The surface this nanobody covers on the FKBP-type PPIase domain of Prochlorococcus marinus trigger factor is a hydrophobic patch of phenylalanines, methionines and an isoleucine, bordered by polar and acidic residues.

Target sequence: GDVAVVSFEGKFTDNNSPIEGGNSDSMDIELEKGQMIPGFVEGIIGMNINDEKTVECTFPKDYPQEDARNRKAKFDIKVKDLKTRELP

Starting nanobody: EVQLVESGGGLVQPGGSLRLSCAASGFTFNDYIMSWVRQAPGKGLEWVADIYARTLKTYYVDSVKGRFTISRDNAKKSLYLQMNSLRAEDTAVYYCARRLSVVQLRRSFDHRGQGTLVTVSS

The two are predicted to dock like this:
Amino acid sequence: GDVAVVSFEGKFTDNNSPIEGGNSDSMDIELEKGQMIPGFVEGIIGMNINDEKTVECTFPKDYPQEDARNRKAKFDIKVKDLKTRELP
Amino acid sequence: EVQLVESGGGLVQPGGSLRLSCAASGFTFNDYIMSWVRQAPGKGLEWVADIYARTLKTYYVDSVKGRFTISRDNAKKSLYLQMNSLRAEDTAVYYCARRLSVVQLRRSFDHRGQGTLVTVSS
């Protein structure tokens, strides 16, 4: 499956506070798996290398860490690389 | 390269105490949620505790609440687990683990050390 290598910085939208563990300088994201919080992968779909985008997500109500449950977040994402195992 | 090295395990009597340490290197320790996970003989991996990097908020599996305390020293890039009132059921290899980003739905860990054995026995 396709993989995007991204950097990102996340903040809760209600108080604009940084999300702990919500930043990365580089993370490989598998675009075909539903392993991420809703909206995160969907926001990356269609981005090109060096594109930047703010993606809004909501942590689900059953998220393991209670401090984040149901909170809205924005992530400033930059695509650093795209890896694909199948060409279009 | 990310390295996590656990220490402090050993043989201890029921009711006793141990303090585990983990030395971290090769990454920005202050940016990551850190965890202890354990594997008892013949069982799968069990999450034990989390500690957040900046707020220092902590979470524990129910079986250890009130007995174990996770802590960190960000200046020393070190993670600790104080284990009190130990029971035979706490016998396991304990691993220091780096939590993948909170954008993951489930607790997932991209690195862990080789572990330190804790044996609770008379």

Numbering is sequential along each chain, not by an antibody scheme. In the binder's CDR3, V103 sits against target F8, M27, F40 and F75, flanked by binder V102 and L105, which hydrogen-bond to target loops. CDR2 faces target E20, Q65 and D67. Every structure here, and every gain, loss or tie, is computed rather than measured. Each mutant is built on the best design so far, the incumbent.

## Mutant 1: V102W

The verdict on V102W is reduced predicted binding. The CDR3 valine lies against target G21, with backbone hydrogen bonds to G21 and Y63. With tryptophan, the binder cannot be placed reliably, suggesting too little room for a large ring.

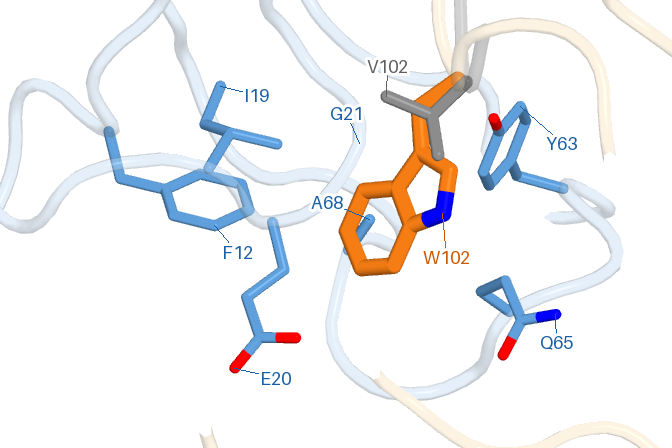
V102W, old side chain in gray and new in orange, with target residues including G21, Y63 and Q65 in blue. Throughout, dashed lines are the polar contacts of just the one model drawn; the discussion ignores those that don't recur across predictions.

## Mutant 2: R54P, Q104L

Placed in the incumbent, R54P and Q104L shift predicted binding favorably. Proline in CDR2 still touches target E20 but loses a backbone hydrogen bond. Leucine in CDR3 keeps target M27 and M36 and adds Q35. A nonpolar side chain plausibly suits those methionines, though neither edit is tested alone. Both carry forward.

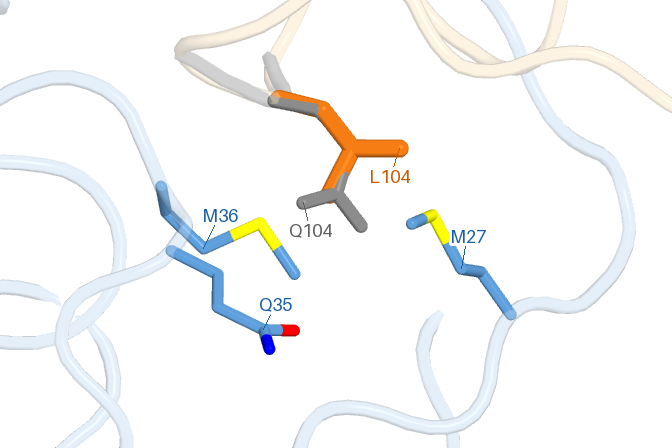
Q104L with target M27, Q35 and M36.

## Mutant 3: Y52L, T55S, R99L

Judged against the incumbent, the Y52L, T55S, R99L mutant's modelled hold is firmer. Binder L52 keeps target E20 but releases Q65, serine preserves the hydrogen bonds to E20, and binder L99 gives up arginine's bond to target Y63.

Elsewhere, binder W47 meets target P64, binder L100 meets target M27, and binder K65 forms a salt bridge with target E66. The benefit may therefore be indirect. All three edits carry forward.

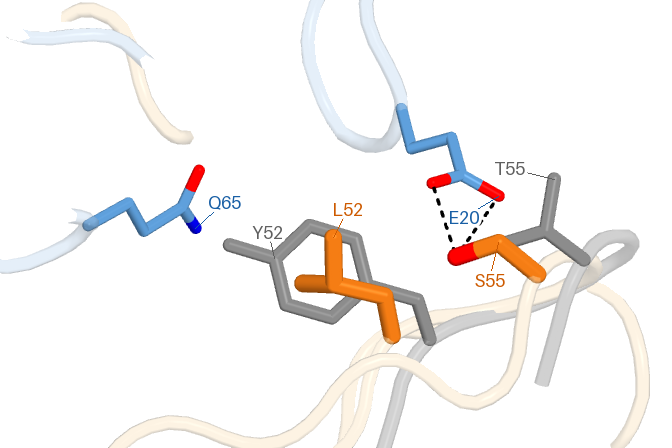
Y52L and T55S with target E20 and Q65.

## Mutant 4: V103I

The verdict on V103I is essentially unchanged predicted binding. Isoleucine touches the same target residues, F8, M27, M36, F40 and F75, and keeps the backbone bond to I37. The patch apparently tolerates an extra carbon without rewarding it, and valine stays.

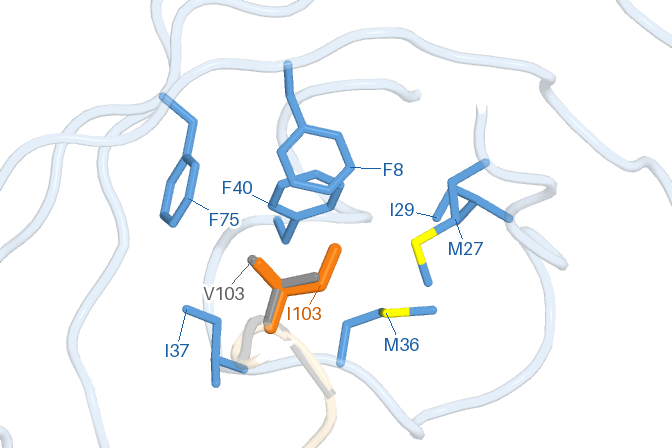
V103I with target F8, M27, M36, F40 and F75.

## Mutant 5: V103W, L105N

Together, V103W and L105N shift predicted binding sharply downward. Tryptophan loses the target's phenylalanines and the backbone bond to I37. Asparagine only grazes target Q35, where leucine also covered M36, I37 and P60. The binder shifts position, perhaps from excess bulk, lost hydrophobic contact, or both.

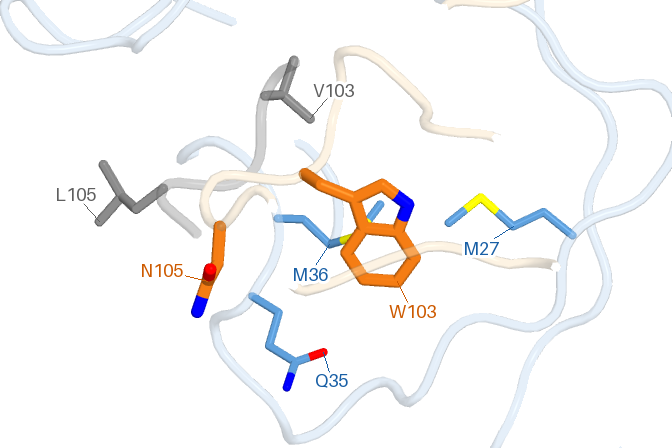
V103W and L105N with target M27, Q35 and M36, the old binder overlaid on the new pose.

## Mutant 6: L52Y, P54R, L104S

With L52Y, P54R and L104S, the modelled hold is looser than the incumbent's. The CDR2 reversions regain contact with target Q65 and a backbone bond to E20. Serine, however, only skims target M27, Q35 and M36, making the loss of leucine's packing a plausible cause.

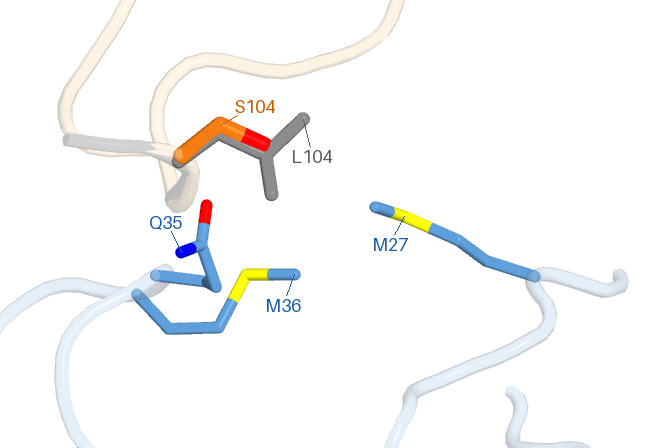
L104S with target M27, Q35 and M36.

## Mutant 7: V102L

The verdict on V102L is greatly reduced predicted binding. Leucine keeps valine's backbone bonds and also reaches target Q65, but binder V103, L105 and R107 lose target M27, P60 and Y63, respectively. As with tryptophan, size is the likely problem: a larger residue here may unseat the rest of CDR3.

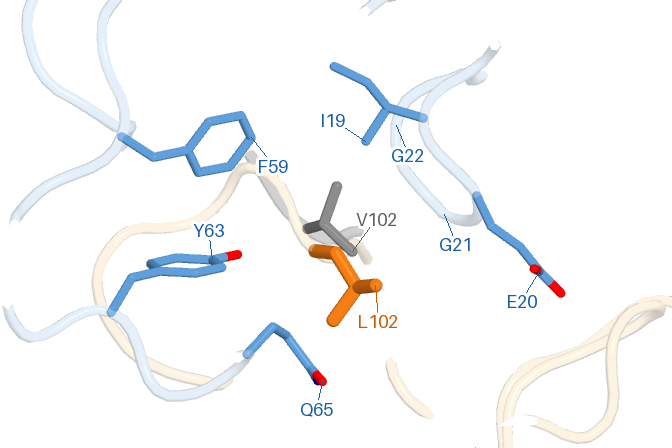
V102L with target G21, F59, Y63 and Q65.

## Mutant 8: L52Y, P54R

Placed in the incumbent, L52Y and P54R leave predicted binding about where it was. Tyrosine regains target Q65 and arginine the backbone bond to E20, while framework contacts with target P64 and E66 disappear. The incumbent stays. This mutant differs from mutant 6 only in keeping binder L104, which points to L104S for that earlier loss.

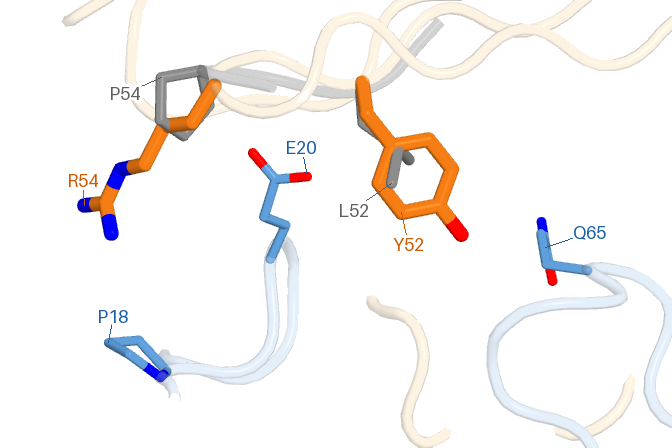
L52Y and P54R with target P18, E20 and Q65.

## Mutant 9: Y59R, L104F

Against the incumbent, the Y59R, L104F mutant's expected hold is looser. Arginine in CDR2 replaces tyrosine's packing and hydrogen bond at target D67 with a salt bridge. Phenylalanine keeps the target methionines but loses Q35. Framework contacts with target P64 and E66 also go, and either edit could be responsible.

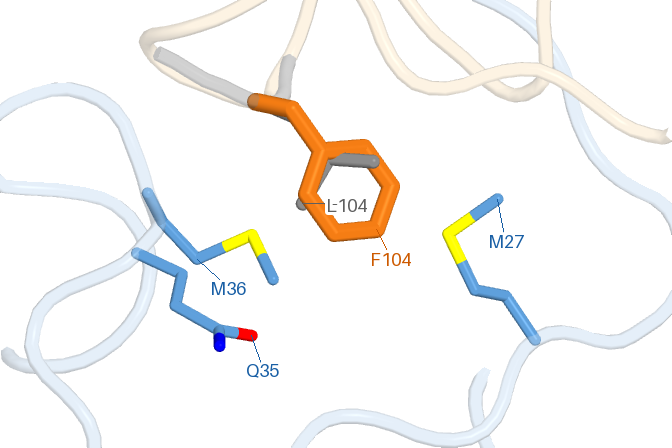
L104F with target M27, Q35 and M36.

## Mutant 10: Y59T, L104F, R107Y

The verdict on Y59T, L104F and R107Y is much weaker predicted binding. The short threonine no longer reaches target D67, and phenylalanine again misses Q35. Binder Y107 hydrogen-bonds to target Q65 where arginine bonded Y63, and binder V103 loses target M27. Several losses may be adding up.

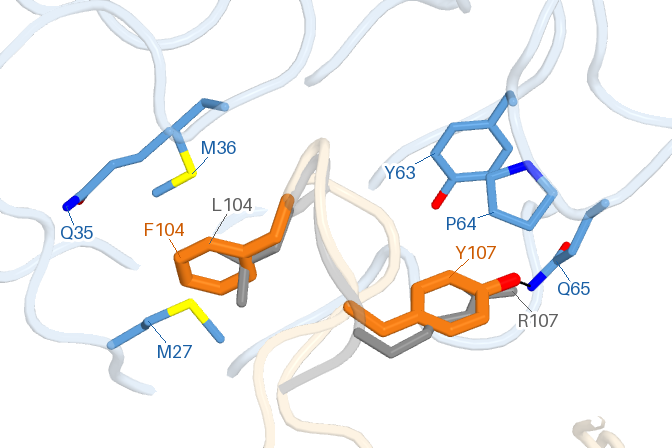
L104F and R107Y with target M27, M36, Y63, P64 and Q65.

## Mutant 11: P54R, S55N, L104S

Introducing P54R, S55N and L104S shifts computed binding unfavorably. Arginine restores a backbone bond to target E20, but asparagine loses the bonds that binder S55 made there. Binder S104 again scarcely reaches the target methionines, consistent with a need for nonpolar bulk.

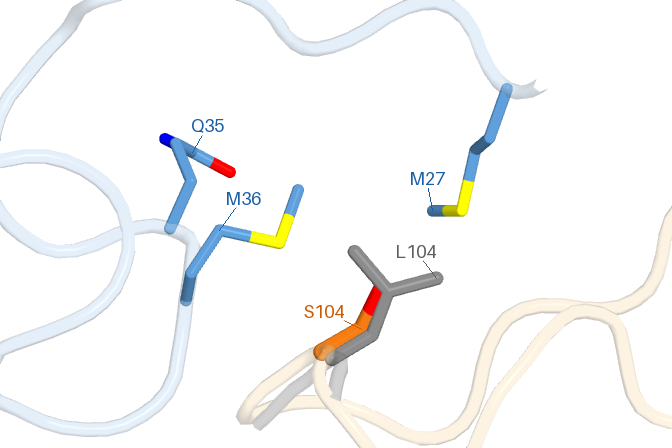
L104S with target M27, Q35 and M36.

## Mutant 12: D50E

Judged against the incumbent, the D50E mutant's predicted hold is firmer. This CDR2 aspartate only brushes target Q65, whereas glutamate hydrogen-bonds to it. The extra methylene probably brings the same charged group within reach of the amide. Although binder L104 loses target Q35, D50E carries forward.

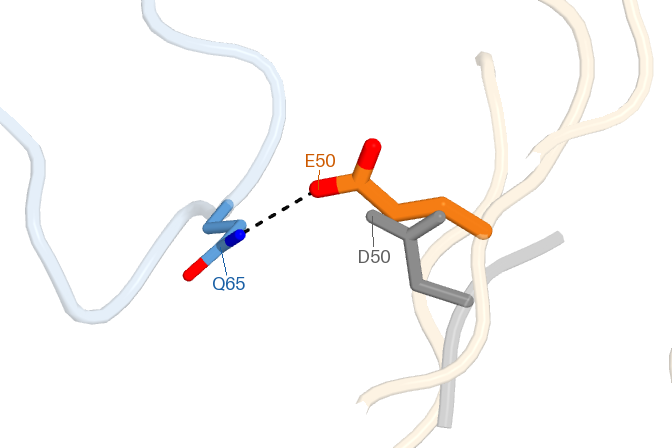
D50E with target Q65.

## Mutant 13: Y59A, L105H

For Y59A with L105H, the verdict is a large drop in predicted binding. Alanine gives up target E66 and D67. Histidine adds hydrogen bonds to the target backbone at G34 and M36 but loses I37, while binder V103 and L104 leave target M27. New polar bonds apparently cannot repay the lost packing.

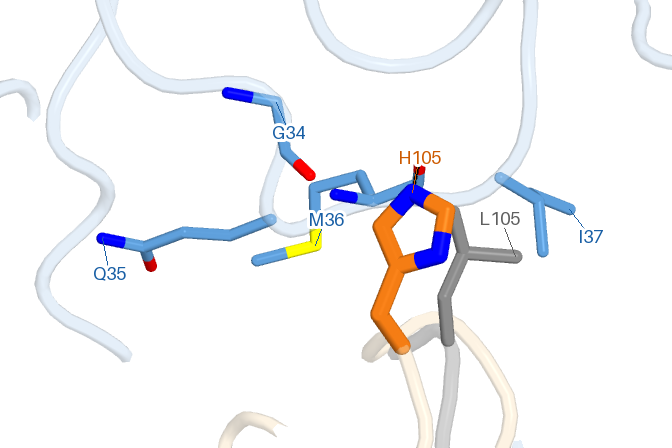
L105H with target G34, Q35, M36 and I37.

## Mutant 14: V103Y, L105Q, R107H

In the incumbent, V103Y, L105Q and R107H lower modelled binding steeply. Tyrosine loses the target phenylalanines and I37, glutamine retains only a glancing contact with Q35, and the binder moves. Binder position 107 has no stable contact before or after, so the other edits are likelier causes, echoing mutant 5.

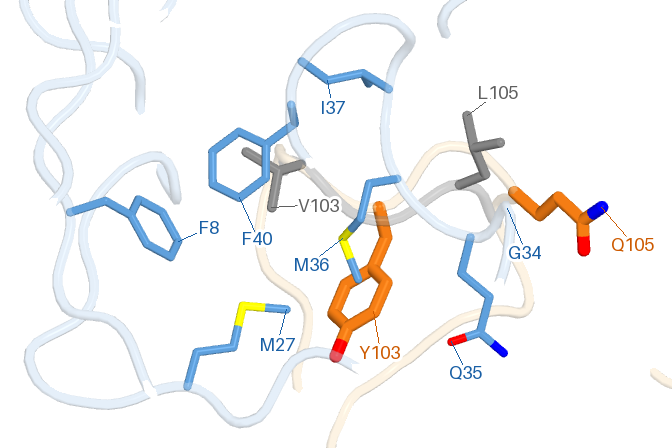
V103Y and L105Q with target F8, M27, Q35, M36, I37 and F40.

## Mutant 15: A53Y, V102H, V103L

With A53Y, V102H and V103L, the predicted hold is far looser. In the incumbent, alanine's backbone bonds to target E20, and the valines' backbones to G21 and I37. The mutant yields no dependable structure to compare. Crowding at binder position 102 would fit earlier results, but is not isolated here.

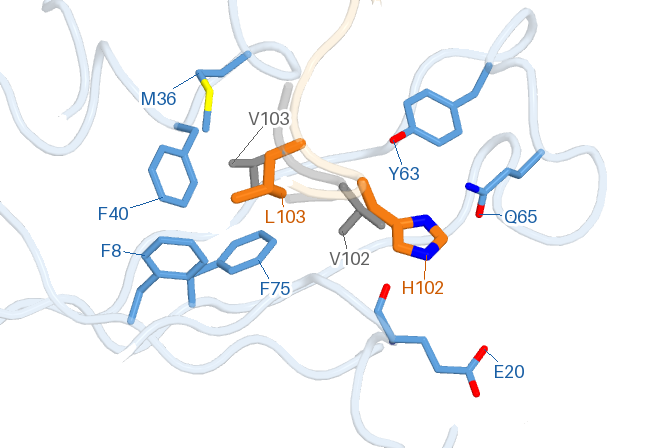
V103L and V102H with target F8, E20, F40, Y63 and F75.

## Mutant 16: S108T

The verdict on S108T is reduced computed binding. The CDR3 serine rests against target Q35, while threonine makes no lasting contact. Its added methyl group may disturb the local fit, though the contacts offer little further explanation.

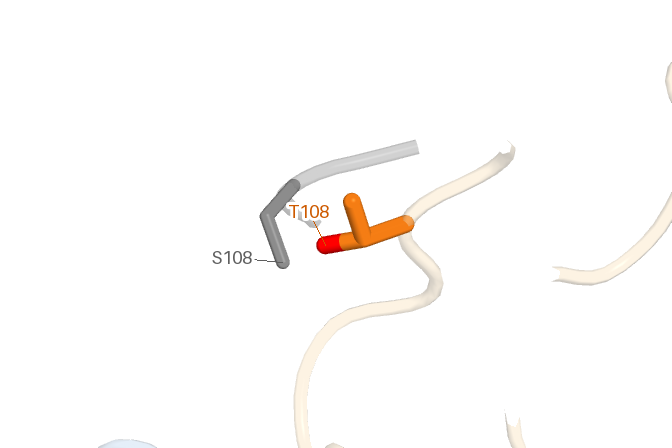
S108T, the old binder overlaid on the new pose, with no target residue near enough to draw.

## Mutant 17: I33S, L105Q

Adding I33S and L105Q shifts predicted binding strongly downward. In CDR1, serine loses isoleucine's faint contacts with target E20, G21 and Q65. Glutamine keeps the backbone bond to target Q35 but stops packing against Q35 and I37. Losing leucine's nonpolar surface seems the likelier cause, although I33S may contribute.

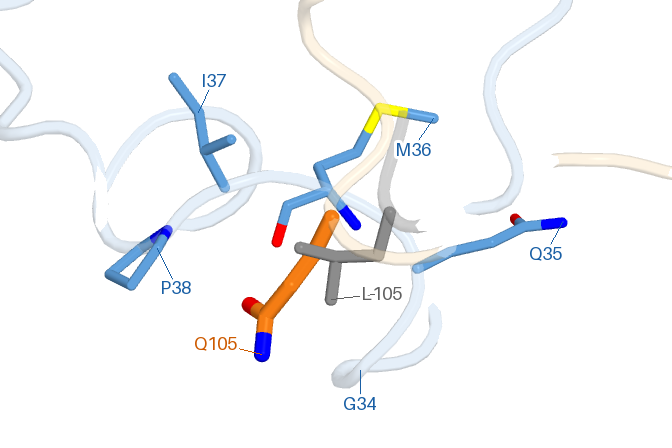
L105Q with target Q35, M36 and I37.

## Mutant 18: S101D, L104Y

Beside the incumbent, the S101D, L104Y mutant's modelled hold is neither clearly firmer nor looser. Aspartate trades a hydrogen bond to target G21 for contact with F8, and tyrosine covers target M27 and M36 as leucine does. An aromatic ring thus seems tolerable at binder position 104, at least in this pairing. Neither edit is kept.

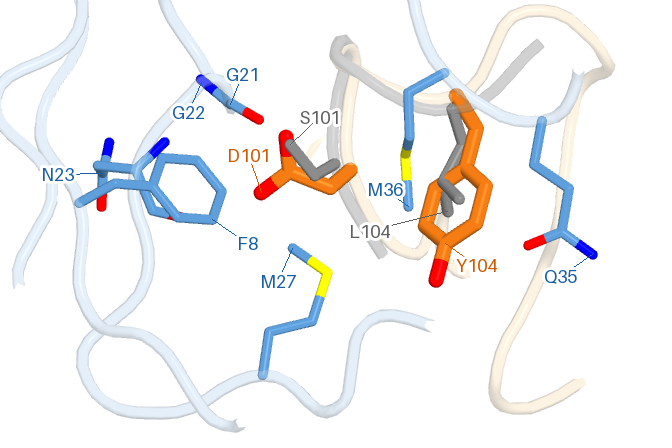
S101D and L104Y with target F8, G21, M27 and M36.

## Mutant 19: L52F, S55K, V103Y

The verdict on L52F, S55K and V103Y is greatly reduced predicted binding. The edits enlarge two residues beside target E20 and the valine in the hydrophobic patch. No trustworthy pose emerges, so the new contacts are unknown, but the result fits the other mutants with an aromatic at binder position 103.

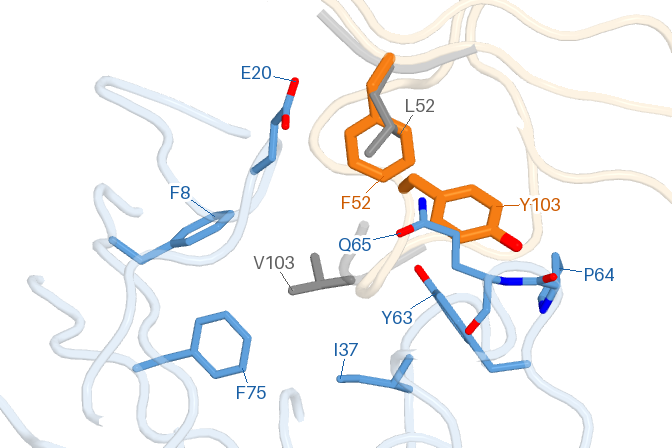
V103Y and L52F overlaid on the earlier design's pose, with target F8, E20, I37, Q65 and F75.

## What the target wants

The best design is mutant 12, carrying D50E, Y52L, R54P, T55S, R99L and Q104L. It is predicted to bind far better than the starting nanobody, with a confidently modelled interface.

Final sequence: EVQLVESGGGLVQPGGSLRLSCAASGFTFNDYIMSWVRQAPGKGLEWVAEILAPSLKTYYVDSVKGRFTISRDNAKKSLYLQMNSLRAEDTAVYYCARLLSVVLLRRSFDHRGQGTLVTVSS

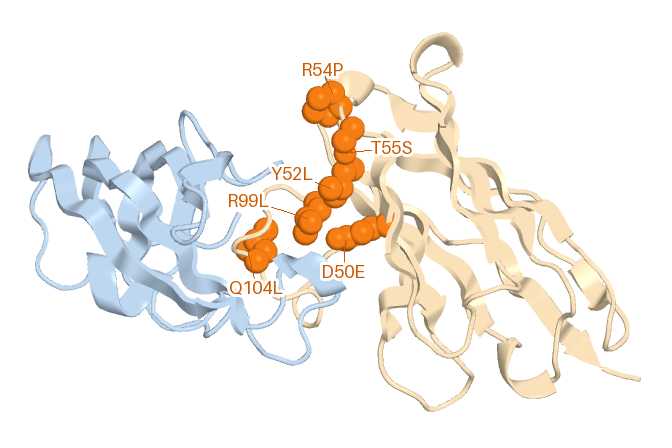
The final complex, target in pale blue and binder in pale orange, with side chains that differ from the start as orange spheres.

The predictions favor a compact, hydrophobic CDR3 held by backbone hydrogen bonds to target G21, Q35 and I37. Binder position 102 does best with valine against target G21, and position 103 with valine or isoleucine among the phenylalanines. Binder position 104 suits a sizeable side chain such as leucine over target M27 and M36. Leucine is also favored at binder position 105, against target Q35 to I37, though it is never replaced alone.

At the polar rim, the predictions favor binder E50 reaching target Q65, binder S55 bonding to target E20, binder Y59 lying along target Q65 to D67, and binder S108 beside target Q35. In the binder, they argue against extra bulk at 102, aromatics at 103, serine at 104 and polar residues at 105. A new hydrogen bond looks most useful when it leaves the hydrophobic core seated.